Engineer: How does a minibinder cover exposed hydrophobic side chains while accommodating the acids and bases among them? That is the problem at this largely helical site on a DUF3791 domain-containing protein from the FCB group.

The target sequence: MDKYRIPYLNMIVRKFAERYSLTLQNAFEYLLKFGGMKYLIDFYEIEHTLPIEDTLDELAATCCDAGGSIK

The starting binder: MKRIRRKEKKEKKKKKKKKKKDDDEDDAIEVFLRSIESVSSSSSDIADKIRRIMSLIKRFVKDEGVDDDDRYDLYDLAMMVLMAR

Predicted structure:
């Protein structure tokens, strides 16, 4: 039922970690804590059709609005 | 684009409805990921954490019907919390 979202989440966490120079552990925990994972899960139908770079921008903004900080 | 036309469902604008949008709670994947994080944050040793995470994966696979093809992606995703590299 949610099988297509699992590979997508896997890819996005890896790309987020690469873009912001985080470990996979830190990227996973950051996105989960500050609403990034929920965003990806809730908006999968839209986000998986968009350029990855745009999705990463939105995740960073969404997490920052929720109190997160990435240097 | 037709998928973008679903923009009226953009959760950012409907955040007030979103708090009750999913009356059956959070998505199963979100619940799973939070459980994985909780195990990772515990004071248990690494071997115990691995056992607990594998148990969570096994349950998720059974409950959600994850195909064999997707199980590696699931394991890979779940184990990220233990990989401090």
């Amino acid at each position: 039922m949610d099988k297509y979202r699992i590979p997508y989440l896997n890819m996005i966490v890896r790309k987020f970690a690469e873009r912001y120079s985080l470990t996979l552990q830190n990227a996973f925990e950051y996105l989960l804590k500050f609403g990034g994972m929920k965003y990806l899960i809730d908006f999968y139908e839209i986000e998986h059709t968009l350029p990855i770079e745009d999705t990463l921008d939105e995740l960073a903004a969404t997490c920052c609005d929720a109190g997160g900080s990435i240097k | 684009m037709k998928r973008i036309r679903r923009k009226e469902k953009k959760e950012k604008k409907k955040k007030k409805k979103k708090k009750k949008k999913d009356d059956d709670e959070d998505d199963a994947i979100e619940v799973f990921l939070r459980s994985i994080e909780s195990v990772s944050s515990s004071s248990s040793d690494i071997a115990d954490k691995i056992r607990r995470i594998m148990s969570l994966i096994k349950r998720f696979v059974k409950d959600e019907g994850v195909d064999d093809d997707d199980r590696y992606d699931l394991y890979d995703l779940a184990m990220m919390v233990l990989m401090a590299r």

Analyst: Every structure and binding effect discussed here is computed, not measured. Each step makes replacements in the parent, meaning the best design so far, and is compared with it.

Engineer: What does K10V/R34M/E37I do? Binder K10 lies against target F43, while R34 and E37 touch target L32, with E37 also near target E29.

Analyst: It is predicted to bind far more weakly, and no reliable binding arrangement emerges. Any relief from separating the two glutamates appears to be outweighed.

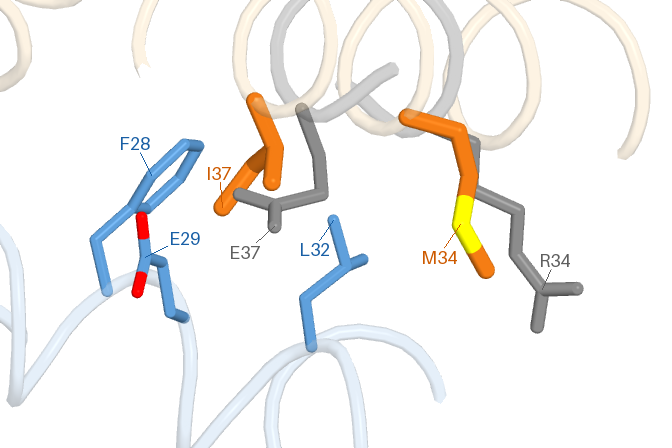
E37I and R34M near target F28, E29 and L32, with old side chains gray, new ones orange and target residues blue. Each close-up shows one of several predicted models, with close polar atoms joined by dashes; the text counts only contacts that most of the models share.

Engineer: And E11V/I29K/M80S/M83L? I29 touches target R5 and I41, and M80 spans target N10, V13, R14, L24 and F28. The other two make little contact.

Analyst: This scores far below the parent, with no convincing placement. Putting lysine near target R5 and shortening the well-surrounded M80 are both plausible causes.

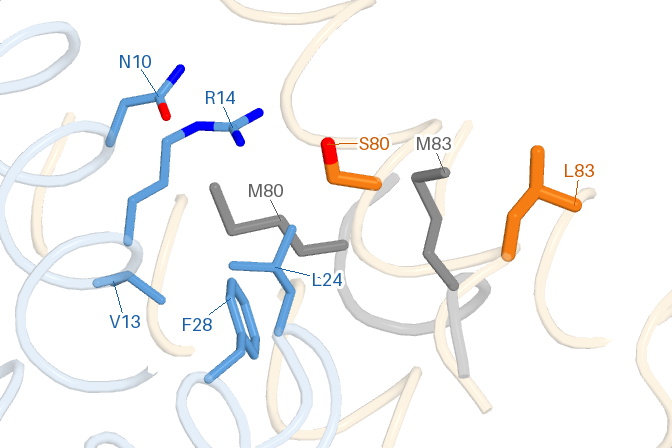
M80S and M83L with target N10, V13, R14, L24 and F28.

Engineer: What about I29L/E30L/V81P/M83G? I29 sits against target R5 and I41, E30 pairs with target K38, V81 meets target Q25 and F28, and M83 grazes target L24 and Q25.

Analyst: It is predicted to bind more tightly and becomes the parent. L29 adds target I6 and L9, while L30 trades the salt bridge for packing against target M37, K38 and I41. P81 keeps valine's contacts, and G83 only skims target Q25. Broader nonpolar coverage may explain the gain, though no replacement is isolated.

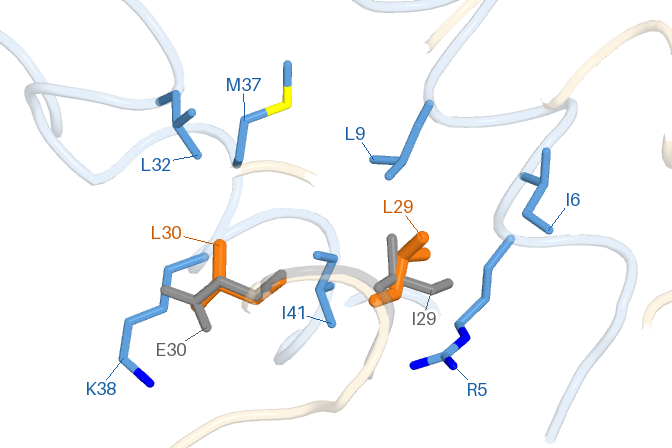
I29L and E30L among target R5, I6, L9, M37, K38 and I41.

Engineer: With L30 against target M37, K38 and I41, how does L30F fare?

Analyst: It scores level with the parent, which stays. The ring touches target L32 instead of M37, so the extra bulk seems only to redistribute contact.

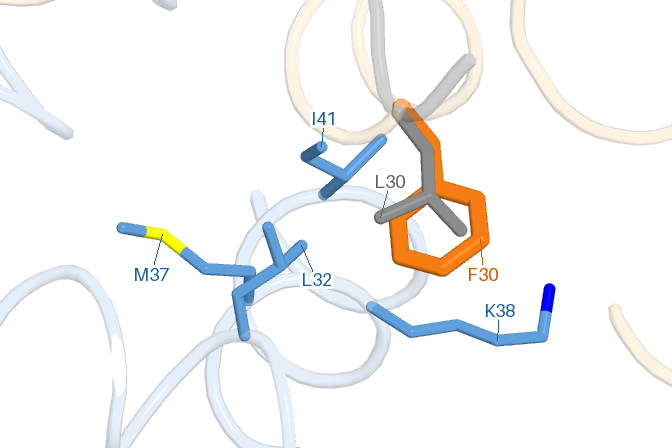
L30F beside target L32, M37, K38 and I41.

Engineer: Consider D27W/F60G/D76P. D27 pairs with target R5 and touches I41, F60 contacts target M1, and D76 bonds to target N10 and R14.

Analyst: That is expected to hurt greatly, and the complex becomes uncertain. Two salt-bridging acids disappear, and proline may distort the binder's fourth helix.

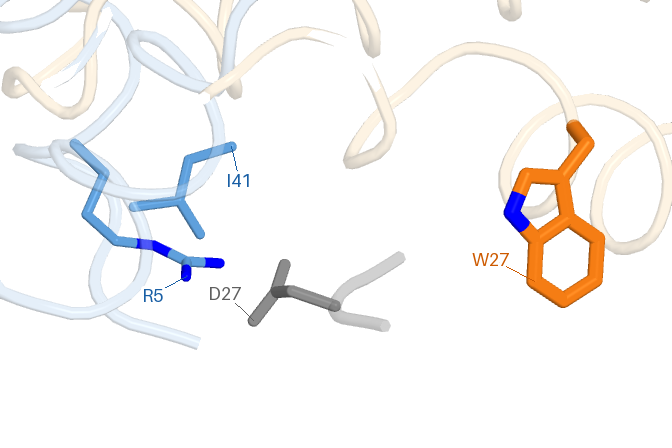
D27W with target R5 and I41.

Engineer: What happens with K14A, where the lysine rests on target F43?

Analyst: Predicted binding is about unchanged, so the parent stays. Alanine makes no lasting contact, suggesting that this lysine's packing is dispensable.

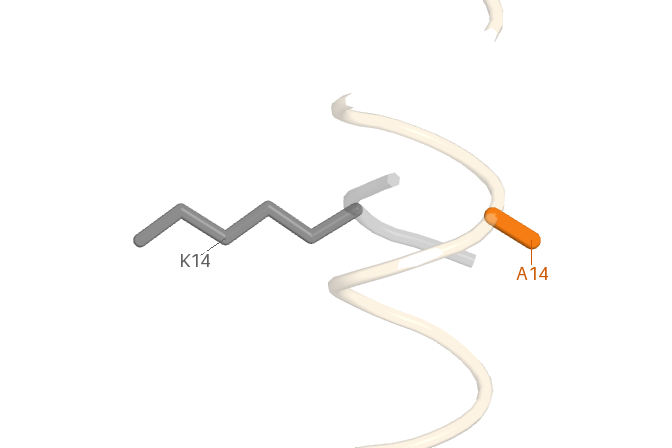
K14A, with no target residue close enough to draw.

Engineer: And K10M/D70E/P81Y? In this parent K10 pairs with target E58, D70 touches target K3, and P81 meets target Q25 and F28.

Analyst: These are predicted to diminish binding. M10 loses the salt bridge, E70 moves to target I6, and Y81 keeps target F28 but loses the backbone hydrogen bond to Q25. Either lost polar interaction could matter.

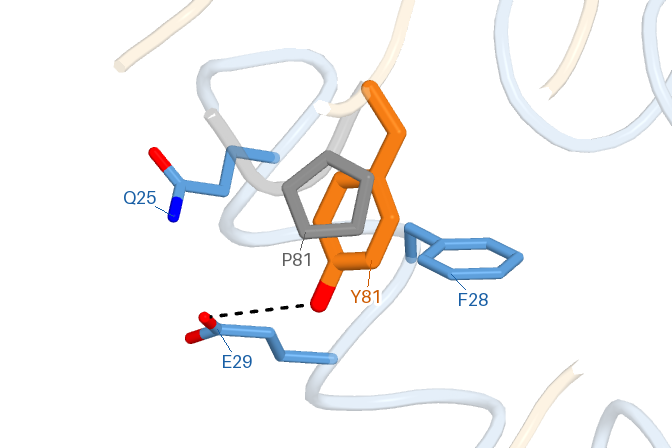
P81Y near target Q25, F28 and E29.

Engineer: How about K9L/D73R/L77K/M80W? K9 touches target I46, D73 meets target P7 and N10, L77 covers target L9 and F28, and M80 sits by target V13 and L24.

Analyst: It scores far below the parent and finds no dependable fit. Burying lysine, reversing the charge at 73 or crowding in tryptophan could each be responsible.

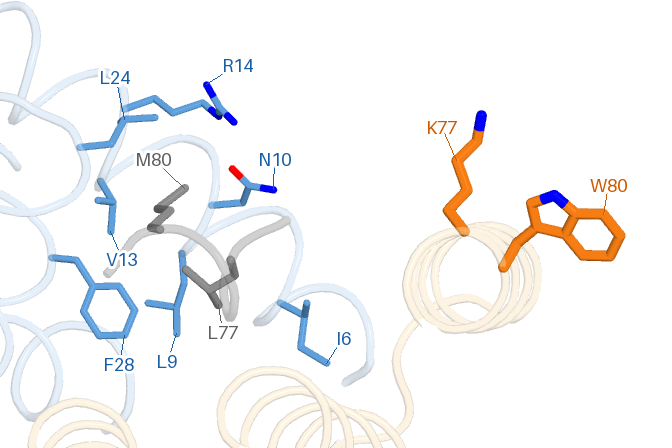
M80W and L77K among target L9, V13, L24 and F28.

Engineer: What does D70A do? The aspartate lies against target K3.

Analyst: It is predicted to boost binding and is carried forward. A70 nestles against target P7, and binder D67 now touches target K3. Alanine favors helices and is cheaper to strip of water than an acid, which probably suits a spot beside a proline ring.

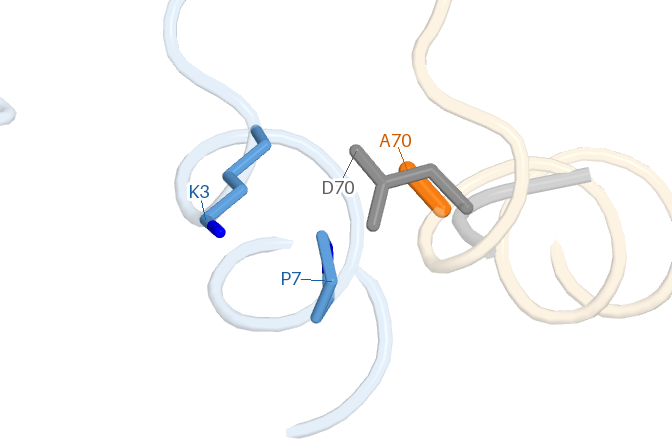
D70A with target K3 and P7.

Engineer: Take K16H/D27W/L33I/E37F. K16 has no stable partner, D27 pairs with target R5, L33 covers target F28 and M37, and E37 touches target E29 and L32.

Analyst: The variant is predicted to bind much more weakly, without a trustworthy arrangement. Losing the salt bridge or introducing beta branching at 33 might contribute, but the effects cannot be separated.

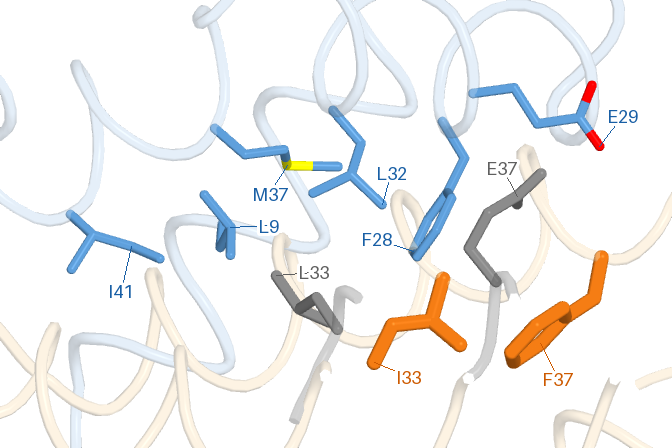
E37F and L33I near target F28, E29, L32 and M37.

Engineer: And K9Q/K17N/R71V, at positions with no persistent target contact in this parent?

Analyst: It scores about the same and is not kept. The new side chains also stay clear of the target, although binder D69 gains a salt bridge to target K3.

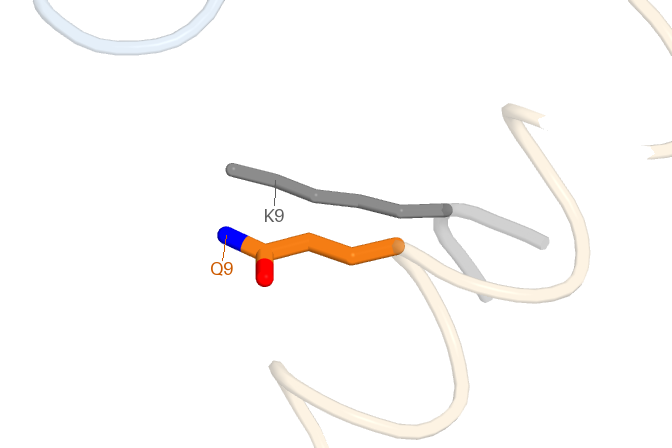
K9Q, with no target residue in drawing range.

Engineer: What of K19H/F60N/D73G? K19 is unengaged, F60 touches target M1, and D73 lies on target I6 and P7 while hydrogen bonding to N10.

Analyst: This is expected to hurt badly. H19 and N60 have no firm contacts, G73 retains only the backbone bond, and binder V66 and A70 leave target I6 and P7. Packing around the target's amino terminus seems to loosen.

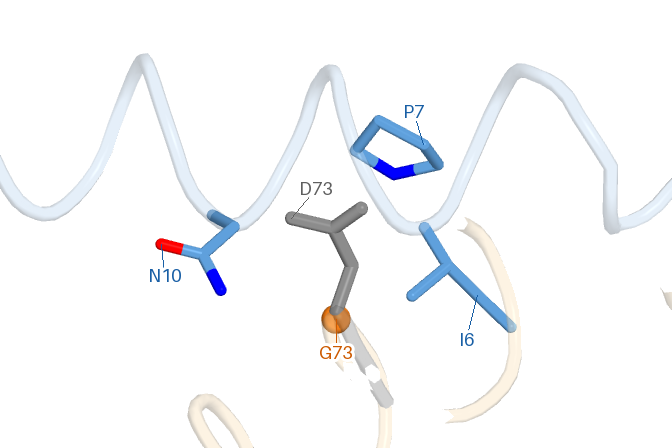
D73G beside target I6, P7 and N10.

Engineer: How does E25Q/I36A/E37S/L77I compare? E25 is unengaged, I36 grazes target F28, E37 meets target E29 and L32, and L77 covers target L9 and F28.

Analyst: It scores far below the parent. The binder shifts, with S37 hydrogen bonding to the target backbone and I77 leaving target L9 for N10 and R14. Binder D26 and D27 lose their salt bridges, which the new bonds apparently cannot offset.

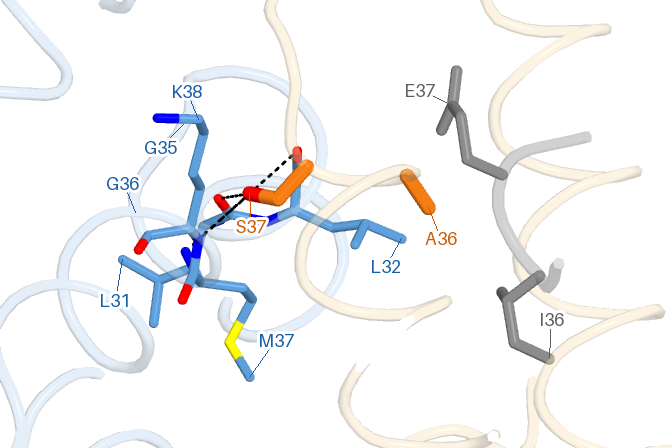
E37S and I36A with target L31, L32, G35, M37 and K38.

Engineer: And L29I/M80A/P81V? L29 touches target I6, L9 and I41, M80 spans target V13, R14, L24 and F28, and P81 meets target Q25 and F28.

Analyst: It is predicted to diminish binding sharply. I29 exchanges target I6 and L9 for M1 and R5, A80 reaches only target L24, and V81 preserves proline's contacts. Thinner hydrophobic coverage is the likely cost.

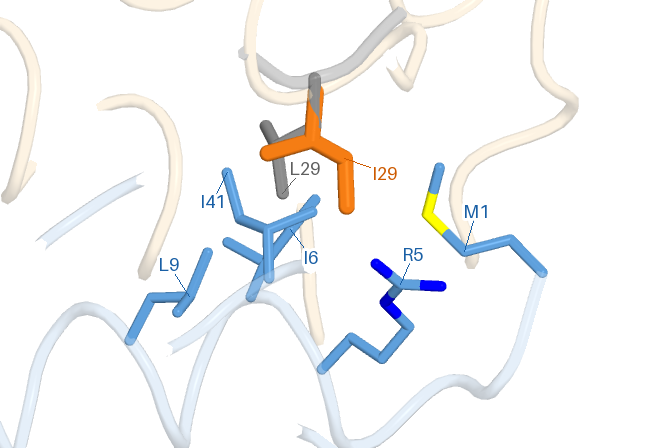
L29I among target M1, R5, I6, L9 and I41.

Engineer: What about K14E? That lysine has no regular partner in this parent.

Analyst: It is expected neither to help nor to hurt, and the parent stays. Glutamate is likewise unengaged, so charge here seems unimportant.

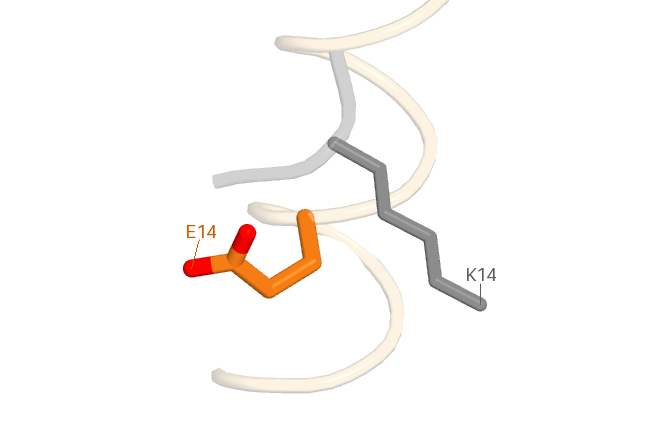
K14E, with no target residue near enough to show.

Engineer: Consider L33W/E37H/D67Y. L33 touches target F28 and M37, E37 meets target E29 and L32, and D67 rests on target K3.

Analyst: Together they are predicted to bind more weakly. All three keep those neighbors and Y67 adds target D2, while binder R34 leaves target L32. The contacts offer no clear explanation.

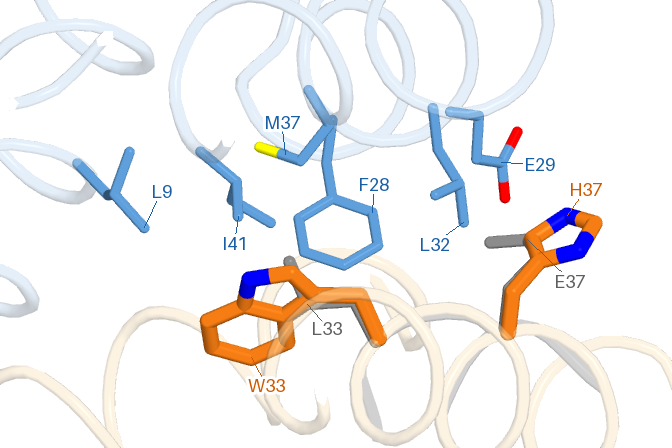
L33W and E37H near target F28, E29, L32 and M37.

Engineer: What does P81D do? Proline lies on target F28, and its backbone bonds to target Q25.

Analyst: It scores below the parent. Aspartate keeps both interactions but sits close to target E29, so repulsion between the acids is a likely cause.

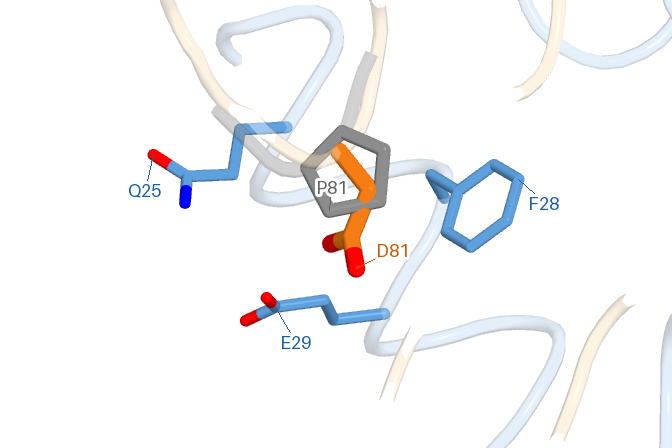
P81D beside target Q25, F28 and E29.

Engineer: And R5S/K16R/D27G/L82K? Binder R5 pairs with target D54, and binder D27 with target R5. K16 and L82 lack stable partners.

Analyst: That combination is expected to hurt. R16 reaches target F43, but both salt bridges vanish, as does the one from binder D26 to target K38. Lost charge pairing may account for it.

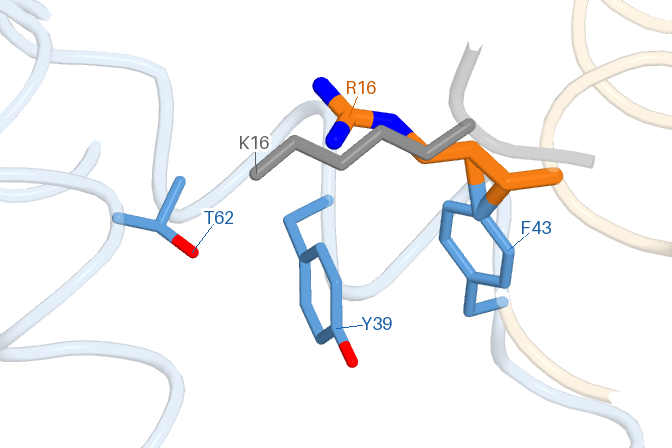
K16R with target Y39, F43 and T62.

Engineer: How about K17N/E25Q/S41A? None of those residues holds a lasting target contact.

Analyst: It is predicted to bind more tightly and becomes the parent. N17 only brushes target D42 and F43, and the others remain unengaged, so contacts do not explain the gain.

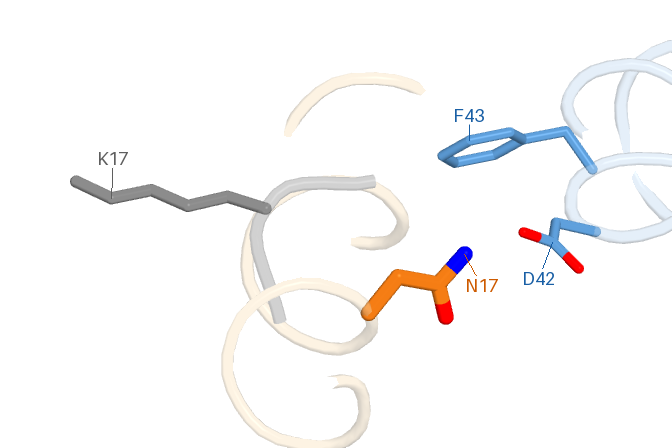
K17N near target D42 and F43.

Engineer: Which design comes out best overall?

Analyst: The one combining I29L/E30L/V81P/M83G, D70A and K17N/E25Q/S41A. It scores far above the start, with a confidently predicted interface.

Its sequence: MKRIRRKEKKEKKKKKNKKKKDDDQDDALLVFLRSIESVSASSSDIADKIRRIMSLIKRFVKDEGVDDDARYDLYDLAMMPLGAR

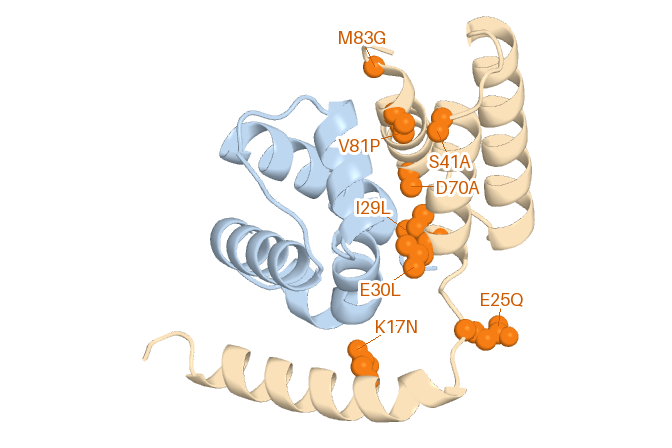
The whole final complex, with the target pale blue, the binder pale orange and side chains that differ from the start as orange spheres.

Engineer: So what does this target want from a binder?

Analyst: The predictions favor an aliphatic center on the binder's second and fourth helices. Leucines at 29, 30, 33, 74 and 77, together with M80, cover target I6, L9, V13, L24, F28, M37 and I41. Alanine suits position 70 beside target P7, and proline fits position 81 against target F28. Around that center, they favor binder acids D26, D27 and D76 facing target K38, R5 and R14 respectively, with binder D73 meeting target P7 and N10.

They disfavor an acid at binder position 81, near target E29, and show no gain from phenylalanine at 30. Charging or shrinking the hydrophobic center, removing the surrounding salt bridges, and putting glycine at 73 or proline at 76 also look unfavorable, though that evidence comes from replacements made in groups.